# Substitutions in a minibinder against a DUF2541 family protein

The binder covers an exposed strand edge, the adjoining sheet face and nearby loops of a DUF2541 family protein from Rhodanobacteraceae. All structures and outcomes here are computed, and no binding was measured.

Target sequence: MKISYGALLGAAALMFAGSALAADNVGAYGTVAQVTVNGSSSDDIYAARGRLVIDEGQQFYRTYQWAGTACNGKNLSEAEVANLMMALKDRRELTVTPLWKAGAGSTRCLVAYRITAIEVAQ

Starting binder, 73 residues: MKGLKFEGVEIDEFETEAGNILIIYSLIYKDENGNLIPLAKFVLGVFPKKPDRAYILRKIEEKKEKVEAEAQQ

Structure prediction before any mutation:
């Protein structure tokens, strides 16, 4: 249990009972493999506004989504989606580290991300 | 699975309230247009401790081989 030392009194127990979402989960970084943008009439099974697929390397992939029934209240702005499309375009030069929260079922709801230049060391 | 090429996997691990580990996965294929097509999620199992990585990958490979063998043109 990693709580601040100032929370050793009874207030810490109430805070944990009322909150399980102290910090975003950090996903493995990778290159953007696919960005899906859904219109309001799409056939998406969760009515998600979009999906991000990260290529984590060695044939491992990870899917994130936002909005819709699985990620209710966890949406991205148009600018935030546009930056993901830019990262897809420049995927040979940029990686993305997704930050996420659990949604319905096994979904990962994208709530933030970092875009980082791929360093060419040698 | 005509027109689809295997690309990789997506693996999810969840801790149950009883402290067991649920592992599920998708097999990821690519169609002729480059779209990534996940198959439905498959359950690897529920375990009292996380199995080692080699066991997990071997079981997924076994499932992949069955799925591809069962897919007729």
């Amino acid at each position: 249990m990693k709580i601040s030392y100032g929370a050793l009194l009874g207030a810490a127990a109430l805070m944990f009972a009322g909150s399980a979402l102290a910090a975003d989960n950090v996903g493995a970084y990778g290159t953007v493999a696919q960005v899906t943008v859904n219109g309001s009439s799409s056939d998406d099974i969760y009515a998600a506004r979009g999906r991000l697929v990260i290529d984590e390397g060695q044939q491992f992939y990870r899917t994130y989504q936002w909005a819709g029934t699985a990620c209710n209240g966890k949406n991205l702005s148009e600018a935030e989606v546009a930056n993901l499309m830019m990262a897809l375009k420049d995927r040979r030069e940029l990686t993305v580290t997704p930050l996420w929260k659990a949604g319905a079922g096994s979904t990962r709801c994208l709530v933030a991300y970092r875009i980082t230049a791929i360093e060419v060391a040698q | 699975m005509k027109g689809l090429k295997f690309e990789g996997v997506e693996i999810d691990e969840f801790e149950t309230e009883a402290g067991n580990i649920l592992i599920i996965y998708s097999l990821i294929y690519k169609d002729e247009n480059g779209n990534l097509i996940p198959l439905a999620k498959f359950v690897l199992g529920v375990f009292p401790k996380k199995p080692d990585r080699a066991y997990i990958l071997r079981k997924i490979e076994e499932k992949k081989e069955k799925v591809e063998a069962e897919a007729q043109q």

In the starting model, the binder's first strand pairs with the target backbone at Q59 and Y61 and runs past target F60, R62 and T63 toward S106. Its third strand and helix lie on either side. Substitutions always refer to the binder. Each mutant is built on and compared with the reference, the best design up to that point.

Mutant 1. I11F/L36Y/K41R is evaluated for binding, and the prediction is unfavorable. Binder F11 keeps the contacts with target F60 and R62, and binder R41 and D12 gain hydrogen bonds to target S106. In the third strand, however, Y36 loses the leucine's contact with target V53, which may outweigh those gains.

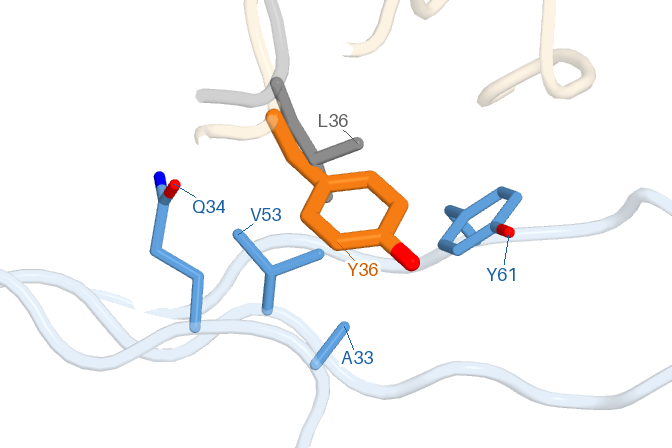
L36Y near target A33, Q34, V53 and Y61, with the old side chain gray, the new one orange and the target blue. Each close-up shows one of several predicted models, with close polar atoms joined by dashes; the text goes by what most predictions agree on, which may be fewer bonds.

Mutant 2. With E7Y/L57I, the modelled interface binds far worse. In the reference, E7 of the first strand rests against target Y61, and L57 of the helix against target F60. The mutant cannot be placed reliably, so contacts do not show which change is responsible.

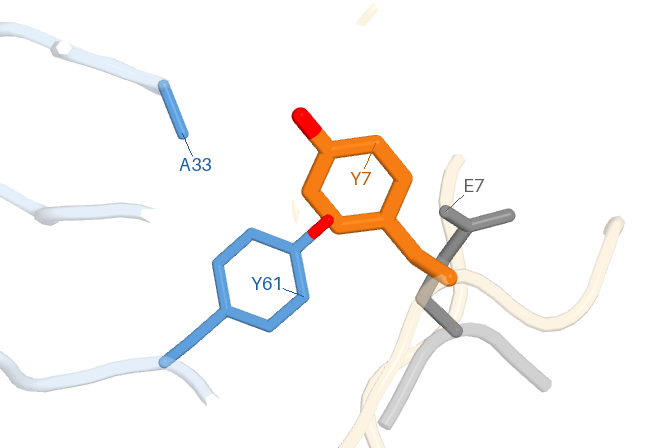
E7Y near target A33 and Y61.

Mutant 3. By the model's reckoning, E10Y/F14Y/L36M/L57R is a much weaker binder, with no dependable pose. Binder E10 had formed a salt bridge with target R62 and hydrogen bonds with T63. Tyrosine cannot supply that charge, a plausible cost, although the contacts at binder positions 14, 36 and 57 are altered too.

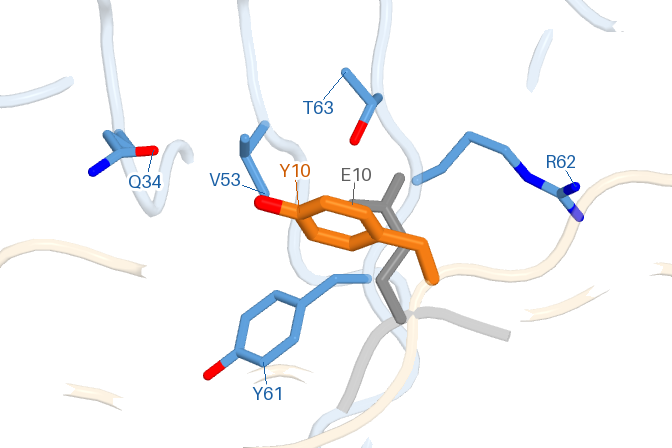
E10Y near target Q34, V53, Y61, R62 and T63.

Mutant 4. For E10Q/R53V, the computed result is a large loss, and the binder's position is uncertain. Glutamine keeps the shape of glutamate but lacks its charge attraction to target R62. Valine shortens a helix side chain that lay against target F60. Either could contribute.

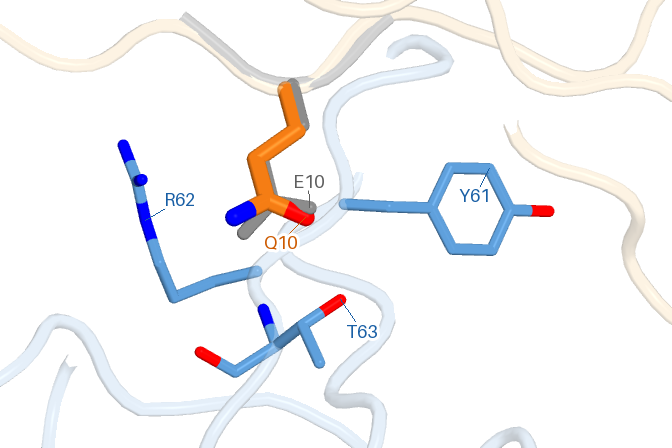
E10Q, superimposed on the reference pose, near target Y61, R62 and T63.

Mutant 5. I11V/F14Y is predicted to bind more tightly and becomes the reference. Binder V11 preserves the packing against target F60 and the backbone hydrogen bond to R62. Further along the strand, Y14 still touches target S106 and now hydrogen-bonds to it. The added hydroxyl is a plausible source of the gain, though neither substitution is tested alone.

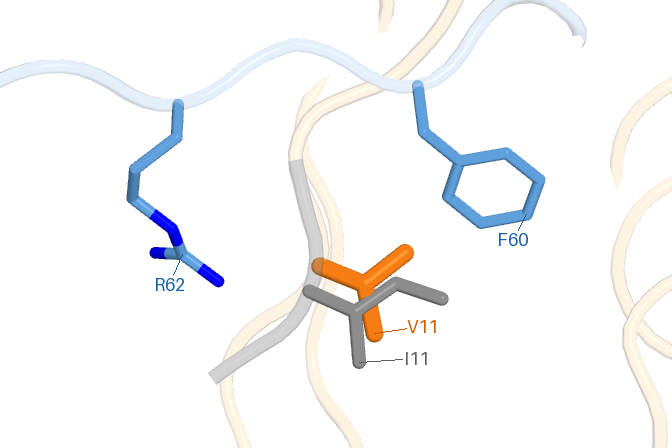
I11V near target F60 and R62.

Mutant 6. Given V11I/D12E/L36P/L57E, the model expects greatly diminished binding and settles on no reliable pose. Binder L36 had packed against target A33, Q34, V53 and Y61, with a backbone hydrogen bond to Q34. Proline lacks an amide hydrogen and may distort this strand, while E57 brings a charge to a site beside the target's F60 ring.

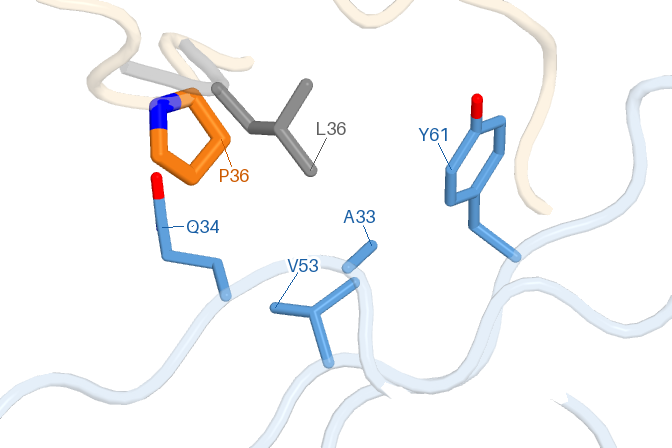
L36P, superimposed on the reference pose, near target A33, Q34, V53 and Y61.

Mutant 7. E7M/A18D/Q72S receives a favorable prediction and is carried forward. Binder M7 lies against target Y61 as the glutamate did, and binder I28, in the second strand, now joins it. A nonpolar side chain probably suits this aromatic face better. Binder positions 18 and 72 make no persistent target contact before or after, though indirect effects remain possible.

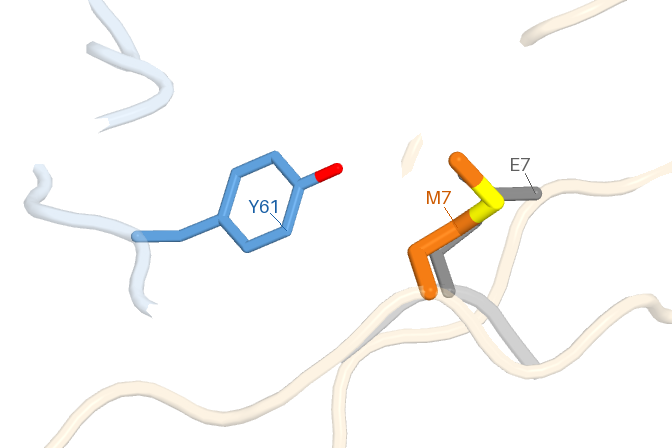
E7M near target Y61.

Mutant 8. The L36Y/R53Y/L57T interface binds worse in the model. Binder Y36 again misses target V53. In the helix, Y53 stays against target F60 but loses the arginine's salt bridge to target E56, while binder T57 and I56 lose contact with F60. Thinner coverage of these nonpolar residues may account for the decline.

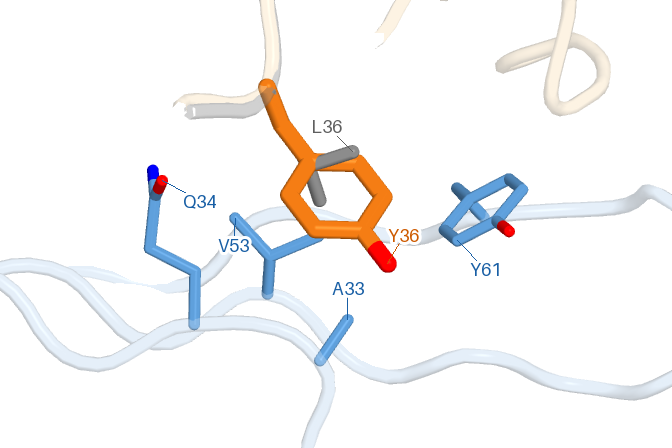
L36Y near target A33, Q34, V53 and Y61.

Mutant 9. The model rates E10K/V11S/Y14M/I56V a far weaker binder. Binder K10 retains only packing against target T63, S11 no longer packs against target F60, and M14 loses the hydrogen bond to target S106. Target R62 loses its salt bridges with binder positions 10 and 12, gains one with E13, and has the binder's like-charged K50 nearby. Both charge pairing and packing appear to suffer.

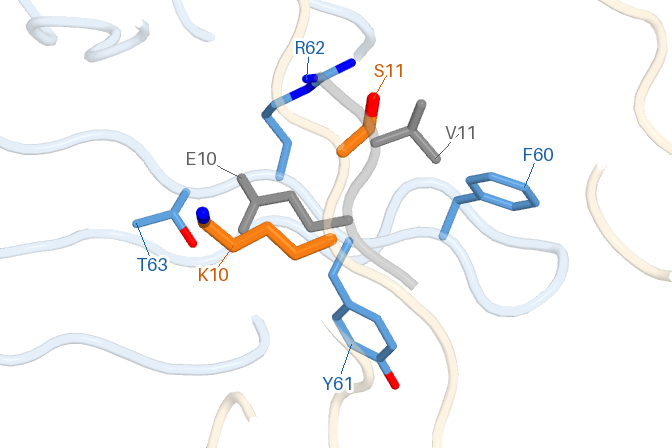
E10K and V11S near target F60, Y61, R62 and T63.

Mutant 10. V11I/I28E/L36V/L57V gives a large predicted loss and no trustworthy placement. I28E puts a carboxylate where isoleucine covered target Y61, and the valines shorten binder side chains that reached target Y61 and F60. Poorer nonpolar packing is a reasonable inference.

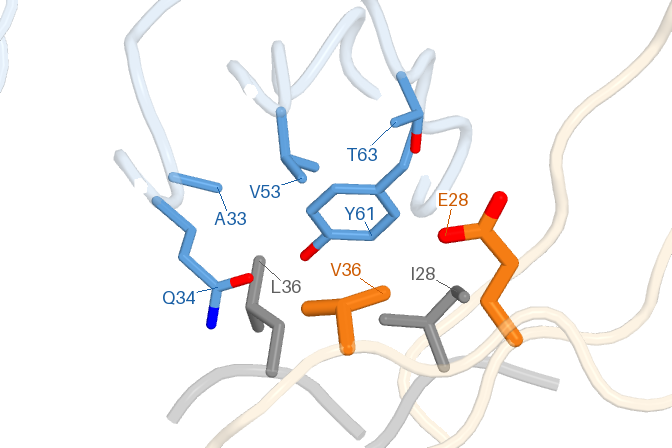
L36V and I28E near target A33, Q34, V53, Y61 and T63.

Mutant 11. V9A/I21T/I23L/E61L is likely a tighter binder, according to the model, and becomes the reference. Binder A9 keeps the backbone pairing with target Q59 and Y61 but gives up packing against F60. Binder L61 only grazes target Q59, positions 21 and 23 remain without stable target contact, and binder R53 loses its salt bridge to target E56. These contacts do not explain the gain.

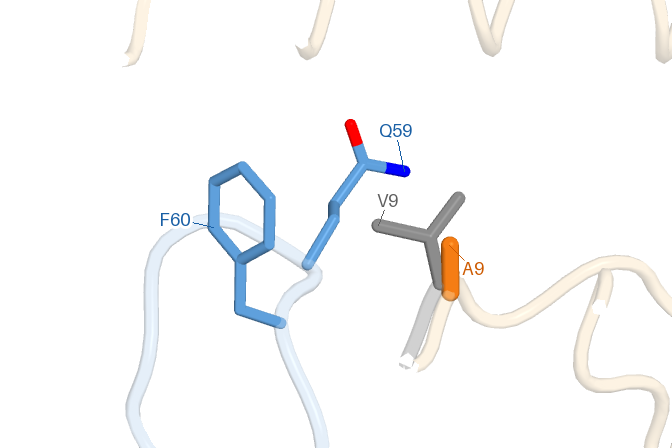
V9A near target Q59 and F60.

Mutant 12. For F6Y/G8M/I28R/L36Q, the model expects sharply diminished binding, with the pose unresolved. Polar side chains replace binder I28 and L36, which both packed against target Y61. Methionine also adds bulk where binder G8 lay close to target Q59 and Y61, possibly crowding the paired strands.

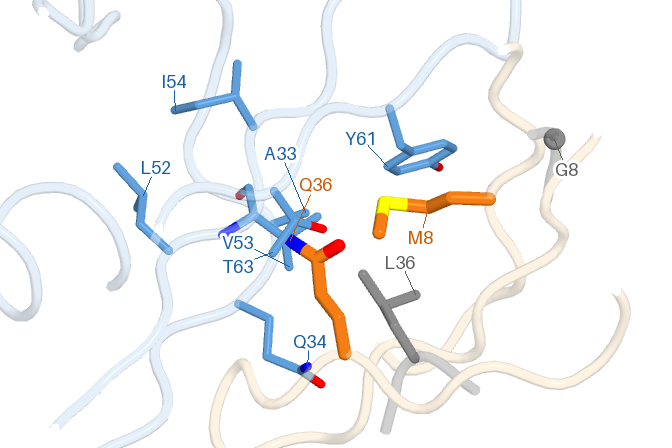
L36Q and G8M, superimposed on the reference pose, near target A33, Q34, L52, V53, I54, Y61 and T63.

Mutant 13. The prediction for V11F/K50R/L57W/L61F is strongly unfavorable. Binder F11 keeps the valine's contacts, and W57 packs against target Q59 and F60, which leucine only brushed. Binder I56, however, loses F60, and neither R50 nor F61 holds a target contact. The larger rings may displace existing packing.

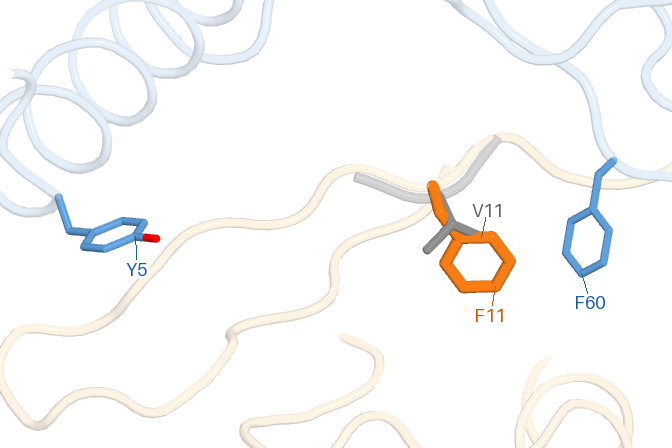
V11F near target Y5 and F60.

Mutant 14. With M7S/G8Q/L36Y, the computed interface binds much worse, and its geometry is uncertain. Serine offers little of the nonpolar surface that binder M7 presented to target Y61. The other substitutions enlarge binder residues near the same ring, so the cause cannot be assigned.

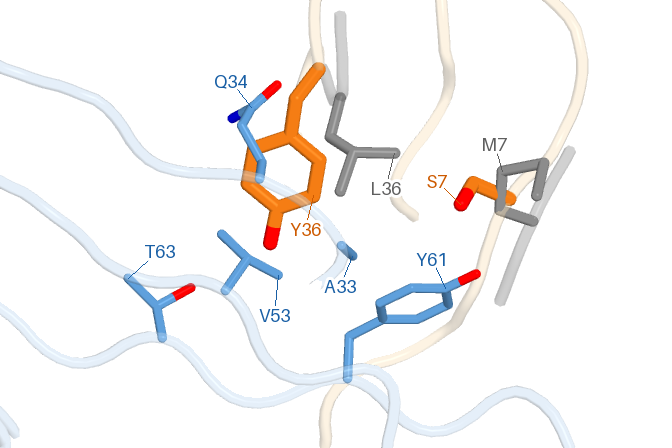
L36Y and M7S, superimposed on the reference pose, near target A33, Q34, V53, Y61 and T63.

Mutant 15. E10T/E13D is, by the model's estimate, a far weaker binder. Binder T10 touches target Y61 but lacks the salt bridge to R62 and the hydrogen bonds to T63, and binder I28 also loses Y61. Binder E13 had only skimmed target M1, a contact that D13 drops, so position 10 is the likelier cause.

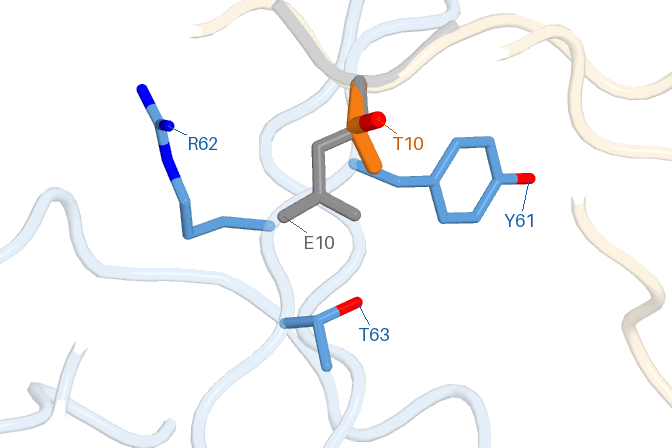
E10T near target Y61, R62 and T63.

Mutant 16. G8Q/K50N produces a large computed loss, without a credible pose. Binder K50 sits in a loop with no lasting target contact, whereas G8 lies beside target Q59 and Y61. This points to the glycine, whose small size or backbone flexibility may help the strands pair.

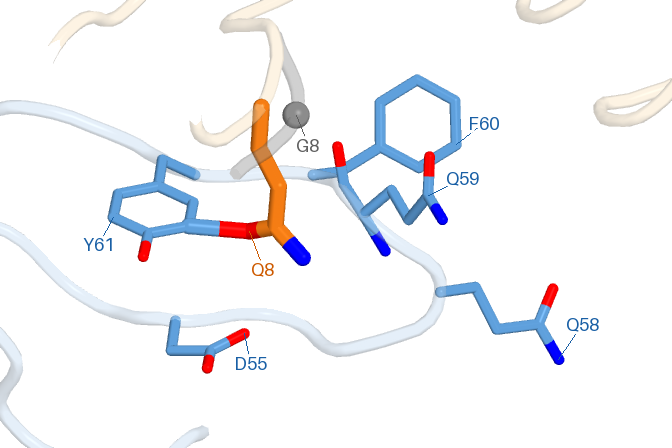
G8Q near target D55, Q58, Q59, F60 and Y61.

Mutant 17. E10K/I60R is predicted to bind far more loosely and cannot be positioned with confidence. Lysine reverses the charge that paired with target R62, making repulsion plausible. Arginine adds another positive charge where the helix lightly touched target F60.

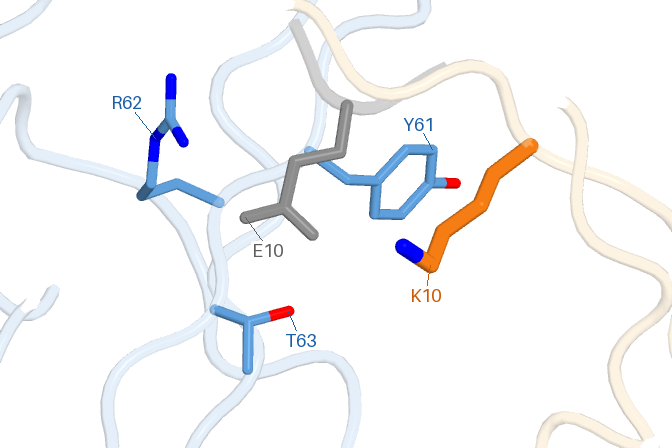
E10K, superimposed on the reference pose, near target Y61, R62 and T63.

Mutant 18. Given E10Y/Y14Q/N35L/L61T, the model expects greatly reduced binding, and the pose shifts. Binder Y10 packs against target V53, Y61 and T63 without the glutamate's polar bonds. Binder D12 trades target R62 for S106, and binder I28 and L36 lose target Y61. Binder Q14 preserves the hydrogen bond to S106, so the loss more likely arises around R62 and Y61.

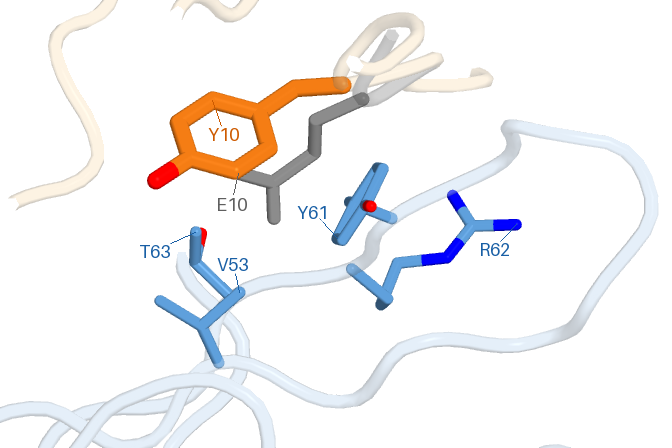
E10Y near target V53, Y61, R62 and T63, with the reference binder superimposed on the new pose.

The best design is mutant 11, which accumulates E7M/V9A/I11V/F14Y/A18D/I21T/I23L/E61L/Q72S. It is predicted to bind far better than the starting binder, with a confidently modelled interface.

Final sequence: MKGLKFMGAEVDEYETEDGNTLLIYSLIYKDENGNLIPLAKFVLGVFPKKPDRAYILRKILEKKEKVEAEASQ

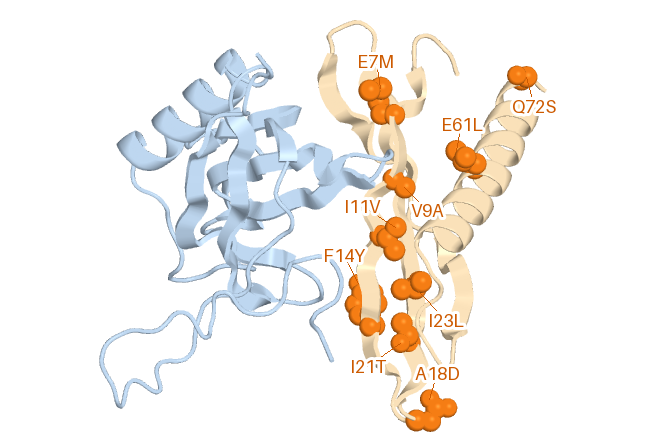
The final complex, with the target pale blue, the binder pale orange and side chains that differ from the start as orange spheres.

For this target, the predictions favor a binder strand that pairs with target Q59 and Y61 through position 9, where alanine suffices, next to glycine at 8. Acidic side chains at binder 10 and 12 engage target R62, and E10 also hydrogen-bonds to T63. Nonpolar binder M7, I28 and L36 cover target Y61, with L36 also reaching A33, Q34 and V53. Binder V11, R53 and I56 surround target F60, and Y14 offers a hydroxyl to target S106.

The predictions disfavor replacing binder E10, G8 or L36, placing a charge at binder 28, and crowding target F60 with large rings. Because every mutant combines substitutions, these preferences are inferences, best supported where losses recur, as at E10 and L36.